Biochemist: An aspartate at the very end of the target chain faces the CDR1 and CDR3 loops of our nanobody. The target is a bacterial DUF4143 domain-containing protein.

Its sequence is: MNPKKVYCVDNGVVFVTSPSFTRDEGRRLENMVFAELRRRYSEIFYYNENRKECDFIVVRNSVPQLAIQVCYALTAENRKREVDGLLDALSFFKMGHGLILTYNQHDKFSVGDKTIEALPVSEYFKD

The starting nanobody is: QVQLAESGGGLVQPGGSLRLSCSASGGIFHLYIMGWYRQAPGKQRELVASIPEGSSDNTNYADSVKGRFTISRDNVEKRVYLEMNNLKPEDTAVYYCNAEKGLSEYWGQGTQVTVSS

Co-folded model of the target and the binder:
């Protein structure tokens, strides 16, 4: 049985259906990002369509505002999956820009009319 | 730090038009969700319009201004605009530019818009 990731819309309650410490630094980083986003946003959704996943879609007044993939490290092995999931979410929600929040990597590139920008979680939340 | 400066407010007759502009300095402009808020005397500040980071088409409008106001951004010049058409007396308020990213939020000084005959 595969664990499910569920993010509730009311009061910021999050149900984690897998062991919290699988030694998965990506899951830890994802949980940290969710905790930070919840401080400002009340409507945060998980996108999953046809095996394309995007960790967080932030909505305000029924309008998607942010599309965020969290990935501890982008590697040759996971880059296509992470980018494709984000691109699918951007297309579905008619968004032109998406974020990949990482531990310490920076990147910026375009695929068609979409721009994807990777930056560290710490930099995104710090000004 | 991000610094925001509004301009374009003024006095206009009902049915008229105004274009507000907000210039931004500091920070990485394209990463910010930009917005316009307004506050009339004795009322709470309310969202008028917002536009997501990058070049997305997912603009957000208050119901009271939908169809009359248009938000846009210029990421090269680091500006956000609010085109206001068919203005009504109830649109009278101080209009504030807003920028948000992560937990950070910044406000301009505000520009007065007065719709009166």
């Amino acid at each position: 049985m595969n664990p499910k990731k569920v993010y509730c819309v009311d009061n910021g309650v999050v149900f984690v259906t897998s062991p919290s410490f699988t030694r998965d630094e990506g899951r830890r980083l994802e949980n940290m990002v969710f905790a930070e986003l919840r401080r400002r946003y009340s409507e945060i959704f998980y996108y999953n369509e046809n095996r394309k996943e995007c960790d967080f879609i932030v909505v305000r007044n029924s309008v998607p505002q942010l599309a965020i993939q969290v990935c501890y490290a982008l590697t040759a092995e996971n880059r296509k999956r992470e980018v494709d999931g984000l691109l699918d979410a951007l297309s579905f929600f008619k968004m032109g820009h998406g974020l990949i929040l990482t531990y310490n990597q920076h990147d910026k590139f375009s695929v068609g009319d979409k721009t994807i920008e990777a930056l560290p979680v710490s930099e995104y939340f710090k000004d | 730090q991000v610094q925001l400066a509004e301009s374009g407010g003024g006095l206009v007759q009902p049915g008229g038009s105004l274009r507000l502009s907000c210039s931004a300095s500091g920070g990485i402009f394209h990463l910010y969700i930009m917005g316009w808020y307004r506050q009339a005397p004795g009322k709470q500040r309310e969202l008028v319009a917002s536009i997501p980071e990058g070049s997305s088409d997912n603009t957000n409008y208050a119901d009271s201004v939908k169809g009359r106001f248009t938000i846009s951004r210029d990421n090269v010049e680091k500006r956000v605009y609010l085109e206001m058409n068919n203005l009504k007396p109830e649109d009278t308020a101080v209009y504030y530019c807003n920028a948000e990213k992560g937990l950070s939020e910044y406000w301009g000084q505000g520009t007065q818009v007065t719709v009166s005959s």

Structural biologist: All the structures and binding effects we discuss are predictions, not measurements. Numbering is sequential along each chain, without an antibody scheme. Each change goes onto the best design so far, the template.

Biochemist: Leu31 in CDR1 grazes the target's His97, Leu99, Glu117 and Leu119. Suppose p.Leu31Ile is present. Does the nanobody become a poorer binder?

Structural biologist: Yes, a far poorer one is predicted. No reliable pose emerges, so contacts cannot explain it.

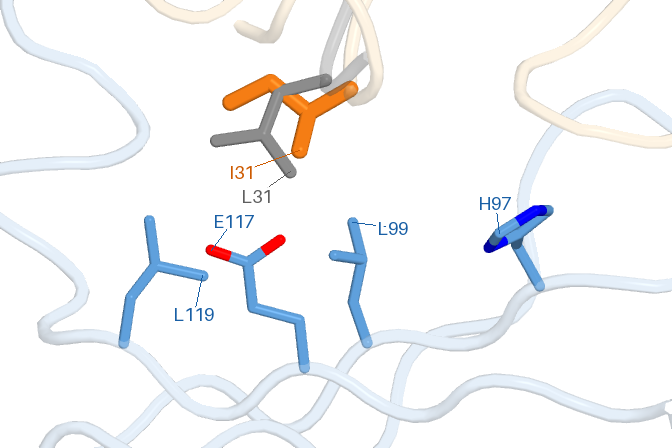
The p.Leu31Ile site, with the old side chain gray, the new one orange, and target His97, Leu99, Glu117 and Leu119 blue. The close-ups each come from a single predicted structure, whose polar contacts are dashed; only those that persist from model to model count as bonds in the text.

Biochemist: Neighbouring His30 hydrogen-bonds to the target's Lys108 and Glu117. Does p.His30Lys cost us anything?

Structural biologist: Yes, predicted binding drops, and the pose is uncertain. A positive charge may sit badly beside the target's Lys108.

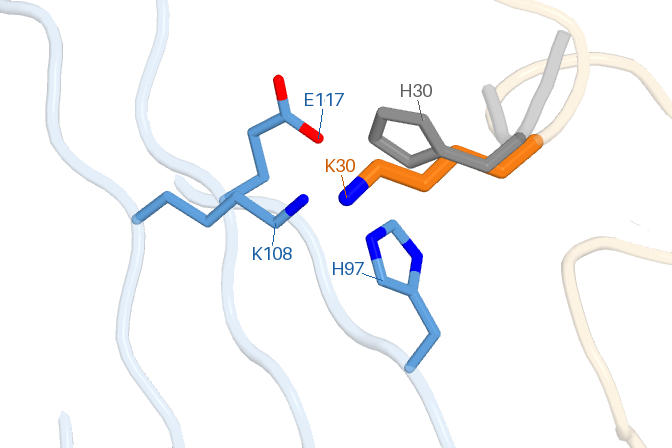
The p.His30Lys site with target His97, Lys108 and Glu117.

Biochemist: Leu103 in CDR3 rests against the target's Glu36 and Arg39, its backbone bonding to Arg40. Is p.Leu103Ser better, worse or a tie?

Structural biologist: Better, as modelled, and it becomes the template. Serine still meets Arg39 and hydrogen-bonds to Glu36; a hydroxyl probably suits this charged patch.

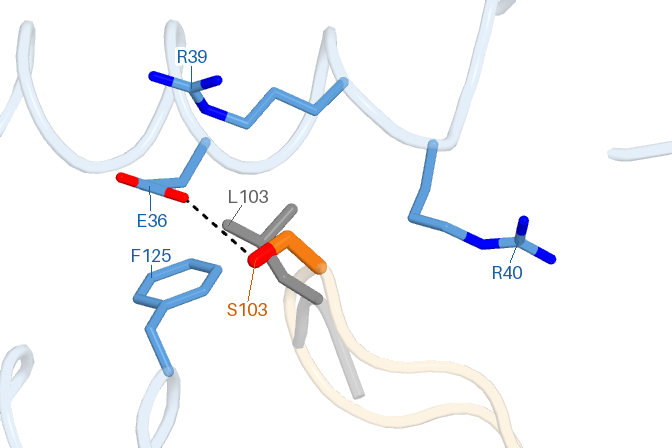
The p.Leu103Ser site with target Glu36, Arg39 and Arg40.

Biochemist: Asn58 in CDR2 touches the target's Val63 and hydrogen-bonds to its backbone at Pro64 and Phe93. Is p.Asn58Tyr worth keeping?

Structural biologist: No, computed binding declines. Tyrosine lies along target Lys94, Met95 and Gly96 and bonds to Asp113 and Lys114. That apparently cannot replace the lost backbone bonds, including binder Asn60's to target Arg60.

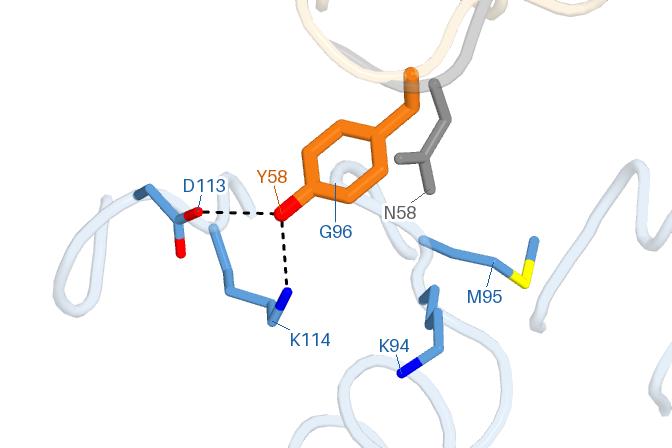
The p.Asn58Tyr site, old binder overlaid on the new pose, with target Lys94, Met95, Asp113 and Lys114.

Biochemist: Gly102 in CDR3 skims the target's Arg40, Tyr41, Tyr124 and Phe125. With p.Gly102Phe, do we get a poorer binder?

Structural biologist: Yes, far poorer in the prediction, with no dependable pose. There may be no room for a ring.

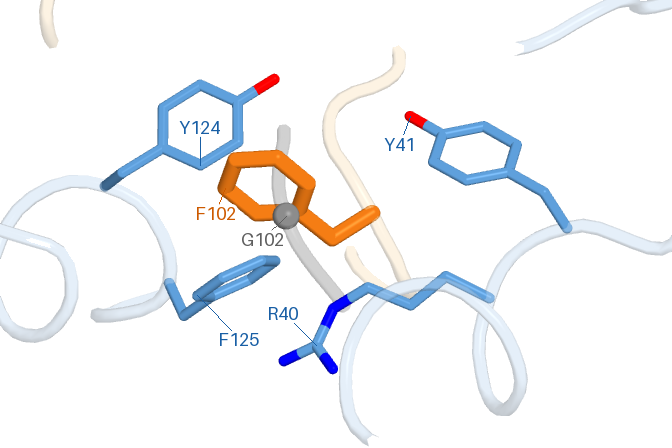
The p.Gly102Phe site with target Arg40, Tyr41, Tyr124 and Phe125.

Biochemist: Lys101 in CDR3 bonds to the target's backbone at Tyr124 and Lys126 and forms a salt bridge with Asp127. Does p.Lys101Arg cost anything?

Structural biologist: Yes, modelled binding weakens. Arginine keeps the backbone bonds but loses the salt bridge, the likely cause. Binder Asn58 also trades target Pro64 for Lys94.

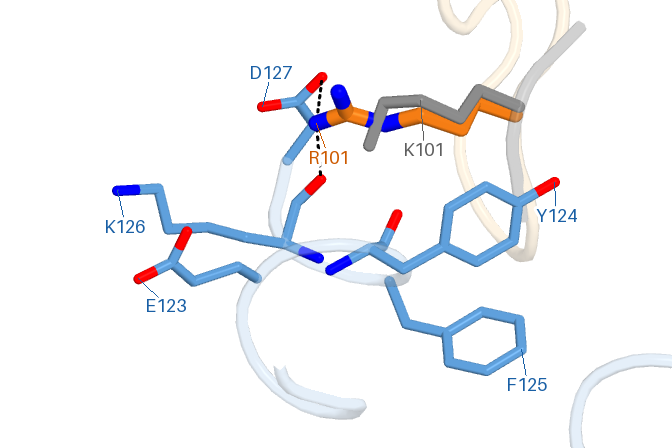
The p.Lys101Arg site with target Tyr124, Lys126 and Asp127.

Biochemist: Ser55 in CDR2 just reaches the target's Gly96 and His97. How do you tag p.Ser55Asn: better, worse or tie?

Structural biologist: A predicted tie, so the template stays. Asparagine only brushes Gly96, suggesting a peripheral position.

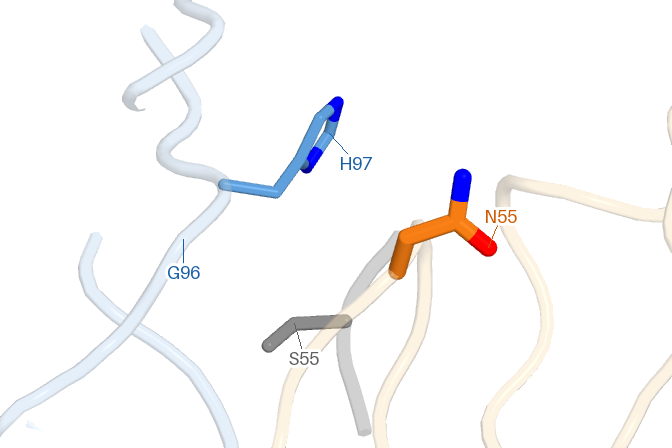
The p.Ser55Asn site with target Gly96 and His97.

Biochemist: Ile33 in CDR1 sits against the target's Leu66. If we adopt p.Ile33Phe, is it worth keeping?

Structural biologist: No, expected binding falls steeply. The pose is unresolved, but phenylalanine may be too bulky for this hydrophobic contact.

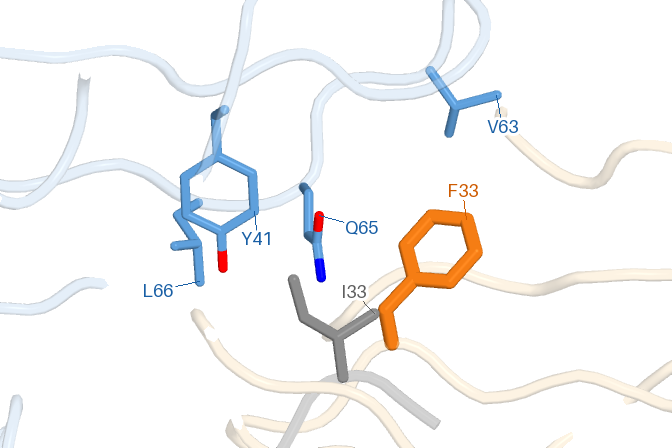
The p.Ile33Phe site with target Tyr41, Val63, Gln65 and Leu66.

Biochemist: Return to binder Asn58, bonded to the target's backbone at Pro64 and Phe93. Suppose we have p.Asn58Leu. Is the binder poorer?

Structural biologist: Yes, by prediction. Leucine contacts target Pro64, Lys94 and Met95, but its side chain cannot hydrogen-bond. As with tyrosine, packing seems a poor substitute for those bonds.

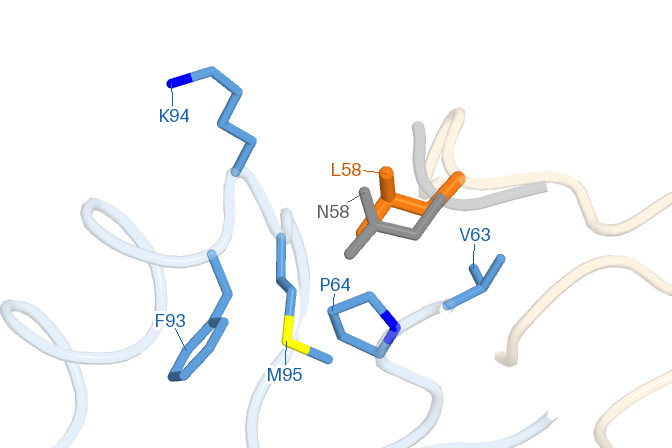
The p.Asn58Leu site with target Pro64, Phe93, Lys94 and Met95.

Biochemist: Our Ser103 hydrogen-bonds to the target's Glu36 and touches Arg39. Is there a cost to p.Ser103Glu?

Structural biologist: Yes, a large predicted loss. Glutamate contacts target Arg39 and Arg40 but puts its negative charge beside Glu36, probably causing repulsion. Binder Asn60 also loses its bond to target Arg60.

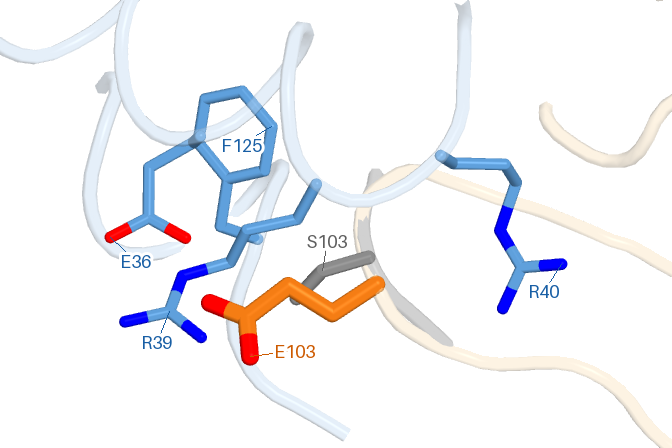
The p.Ser103Glu site with target Glu36, Arg39 and Arg40.

Biochemist: Glu53 in CDR2 leans on the target's His97 and hydrogen-bonds to it. Better, worse or tie for p.Glu53Ile?

Structural biologist: Better, as computed, and this is the new template. Isoleucine nestles against target Leu66, His97 and Leu99. Covering that largely hydrophobic patch seems to outweigh losing both the His97 bond and binder Asn60's bond to target Arg60.

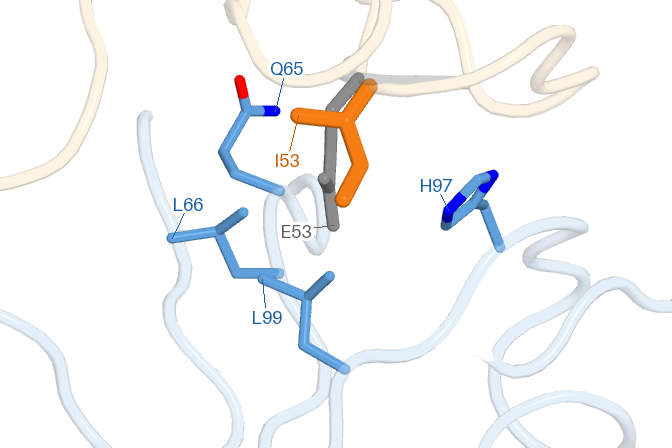
The p.Glu53Ile site with target Leu66, His97 and Leu99.

Biochemist: Asp57 in CDR2 has no consistent partner on the target. Is p.Asp57Gly worth adopting?

Structural biologist: Yes, predicted binding improves, so it joins the template. Glycine lightly touches target Lys94, Met95 and Gly96, while binder Glu100 gains packing and a hydrogen bond with target Tyr41. Perhaps a more flexible loop lets the nanobody settle.

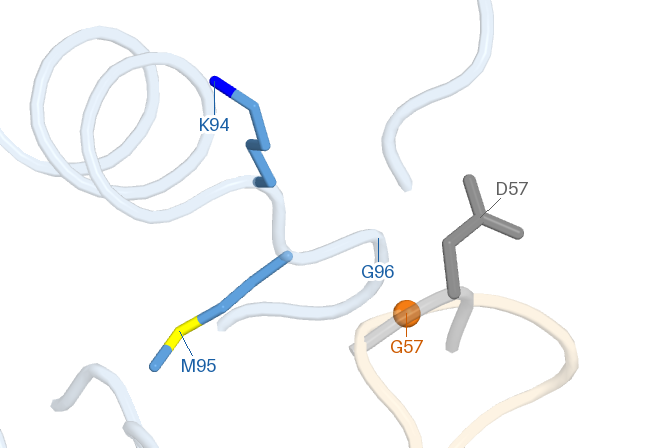
The p.Asp57Gly site with target Lys94, Met95 and Gly96.

Biochemist: Binder Gly102 now grazes the target's Arg40, Tyr124 and Phe125. Suppose p.Gly102Tyr is present. Is this a poorer binder?

Structural biologist: Yes, much poorer in the model. Tyrosine bonds to target Arg40, Tyr41 and Phe125, but binder His30, Ile33 and Glu100 lose contacts with target Lys108, Leu66 and Tyr41, respectively. Its bulk probably displaces the nanobody.

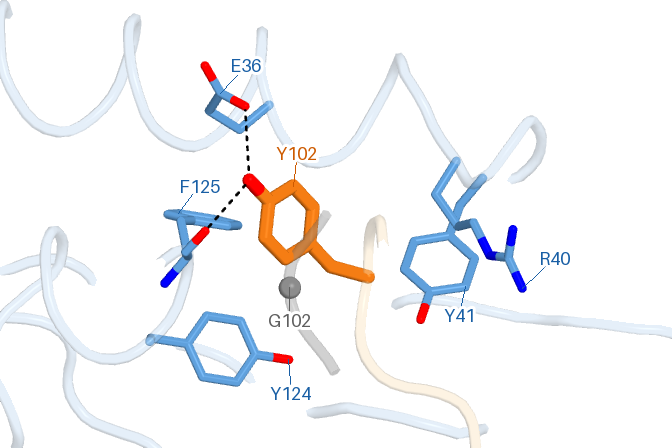
The p.Gly102Tyr site with target Arg40, Tyr41, Tyr124 and Phe125.

Biochemist: At that same glycine, with the same light contacts, does p.Gly102Arg cost us binding?

Structural biologist: Yes, predicted binding falls sharply, and no trustworthy pose appears. Even a flexible side chain seems too large here, as the rings do.

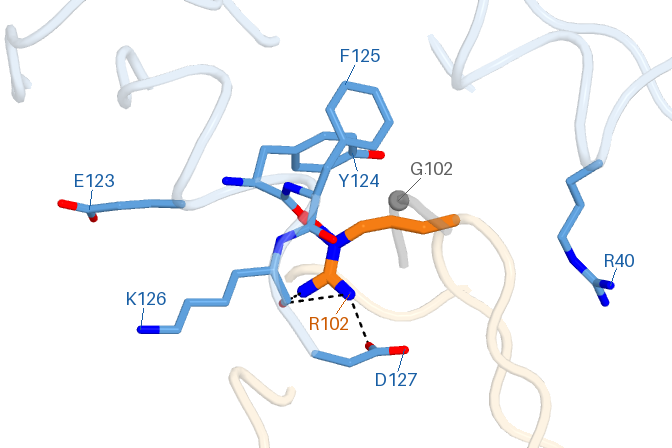
The p.Gly102Arg site with target Arg40, Tyr124, Phe125 and Asp127.

Biochemist: On the current template, Leu31 brushes the target's Leu99, Glu117 and Leu119. How do you tag p.Leu31Ile here?

Structural biologist: Worse, by prediction. Isoleucine presses against target Leu99, Glu117 and Tyr124, and other contacts form. However, binder Tyr32 and Lys101 lose their links to target Asp127, and binder Glu100 its packing with target Tyr41. Branching nearer the backbone may shift the fit.

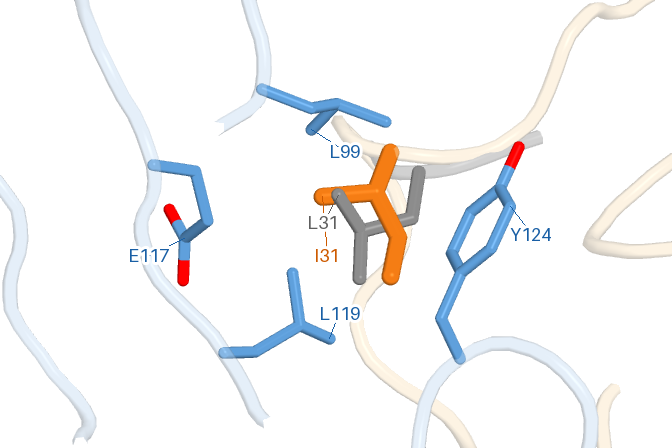
The p.Leu31Ile site with target Leu99, Glu117, Leu119 and Tyr124.

Biochemist: Binder Lys101 now bonds to the target's backbone at Glu123 and Tyr124 and pairs with Asp127. Is p.Lys101Ser one to keep?

Structural biologist: No, computed binding declines. Serine makes just a backbone bond to target Tyr41, and contacts elsewhere rearrange. As with arginine, the missing salt bridge probably matters.

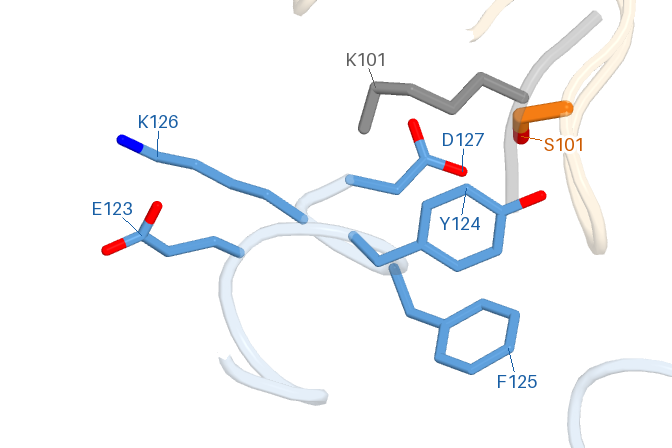
The p.Lys101Ser site with target Glu123, Tyr124 and Asp127.

Biochemist: Which design comes out best?

Structural biologist: The one carrying p.Glu53Ile + p.Asp57Gly + p.Leu103Ser. It is predicted to bind far better than the start, with a confidently modelled interface.

Its sequence is: QVQLAESGGGLVQPGGSLRLSCSASGGIFHLYIMGWYRQAPGKQRELVASIPIGSSGNTNYADSVKGRFTISRDNVEKRVYLEMNNLKPEDTAVYYCNAEKGSSEYWGQGTQVTVSS

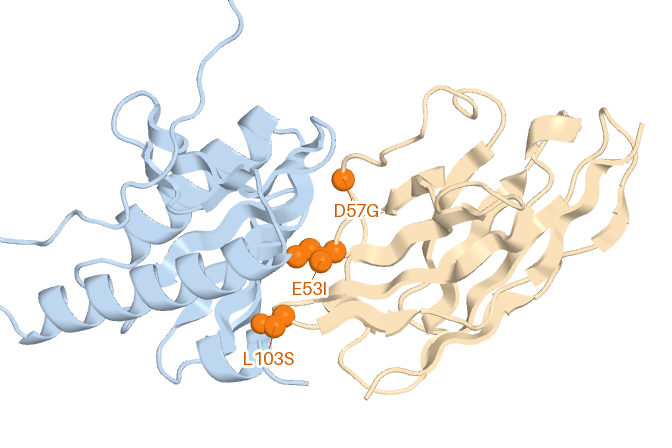
The final complex, with the target pale blue, the binder pale orange and side chains differing from the start as orange spheres.

Biochemist: So what does this target want from a binder?

Structural biologist: The predictions favor surrounding target Asp127 with the binder's Lys101 and the hydroxyl-bearing Tyr32, Ser104 and Tyr106. Binder Glu100 and Glu105 pair with target Arg60 and Arg40, though no change tests them. Aliphatic side chains, Ile33 and Ile53, suit the patch around target Leu66. Binder His30 and Asn58 supply hydrogen bonds, and small, polar Ser103 suits target Glu36. Leucine is favored at binder position 31, and glycine at 57 and 102.

On the binder, the predictions disfavor bulk at 33 or 102, negative charge at 103, lysine at 30, and replacements that give up Asn58's bonding to the target backbone or Lys101's salt bridge.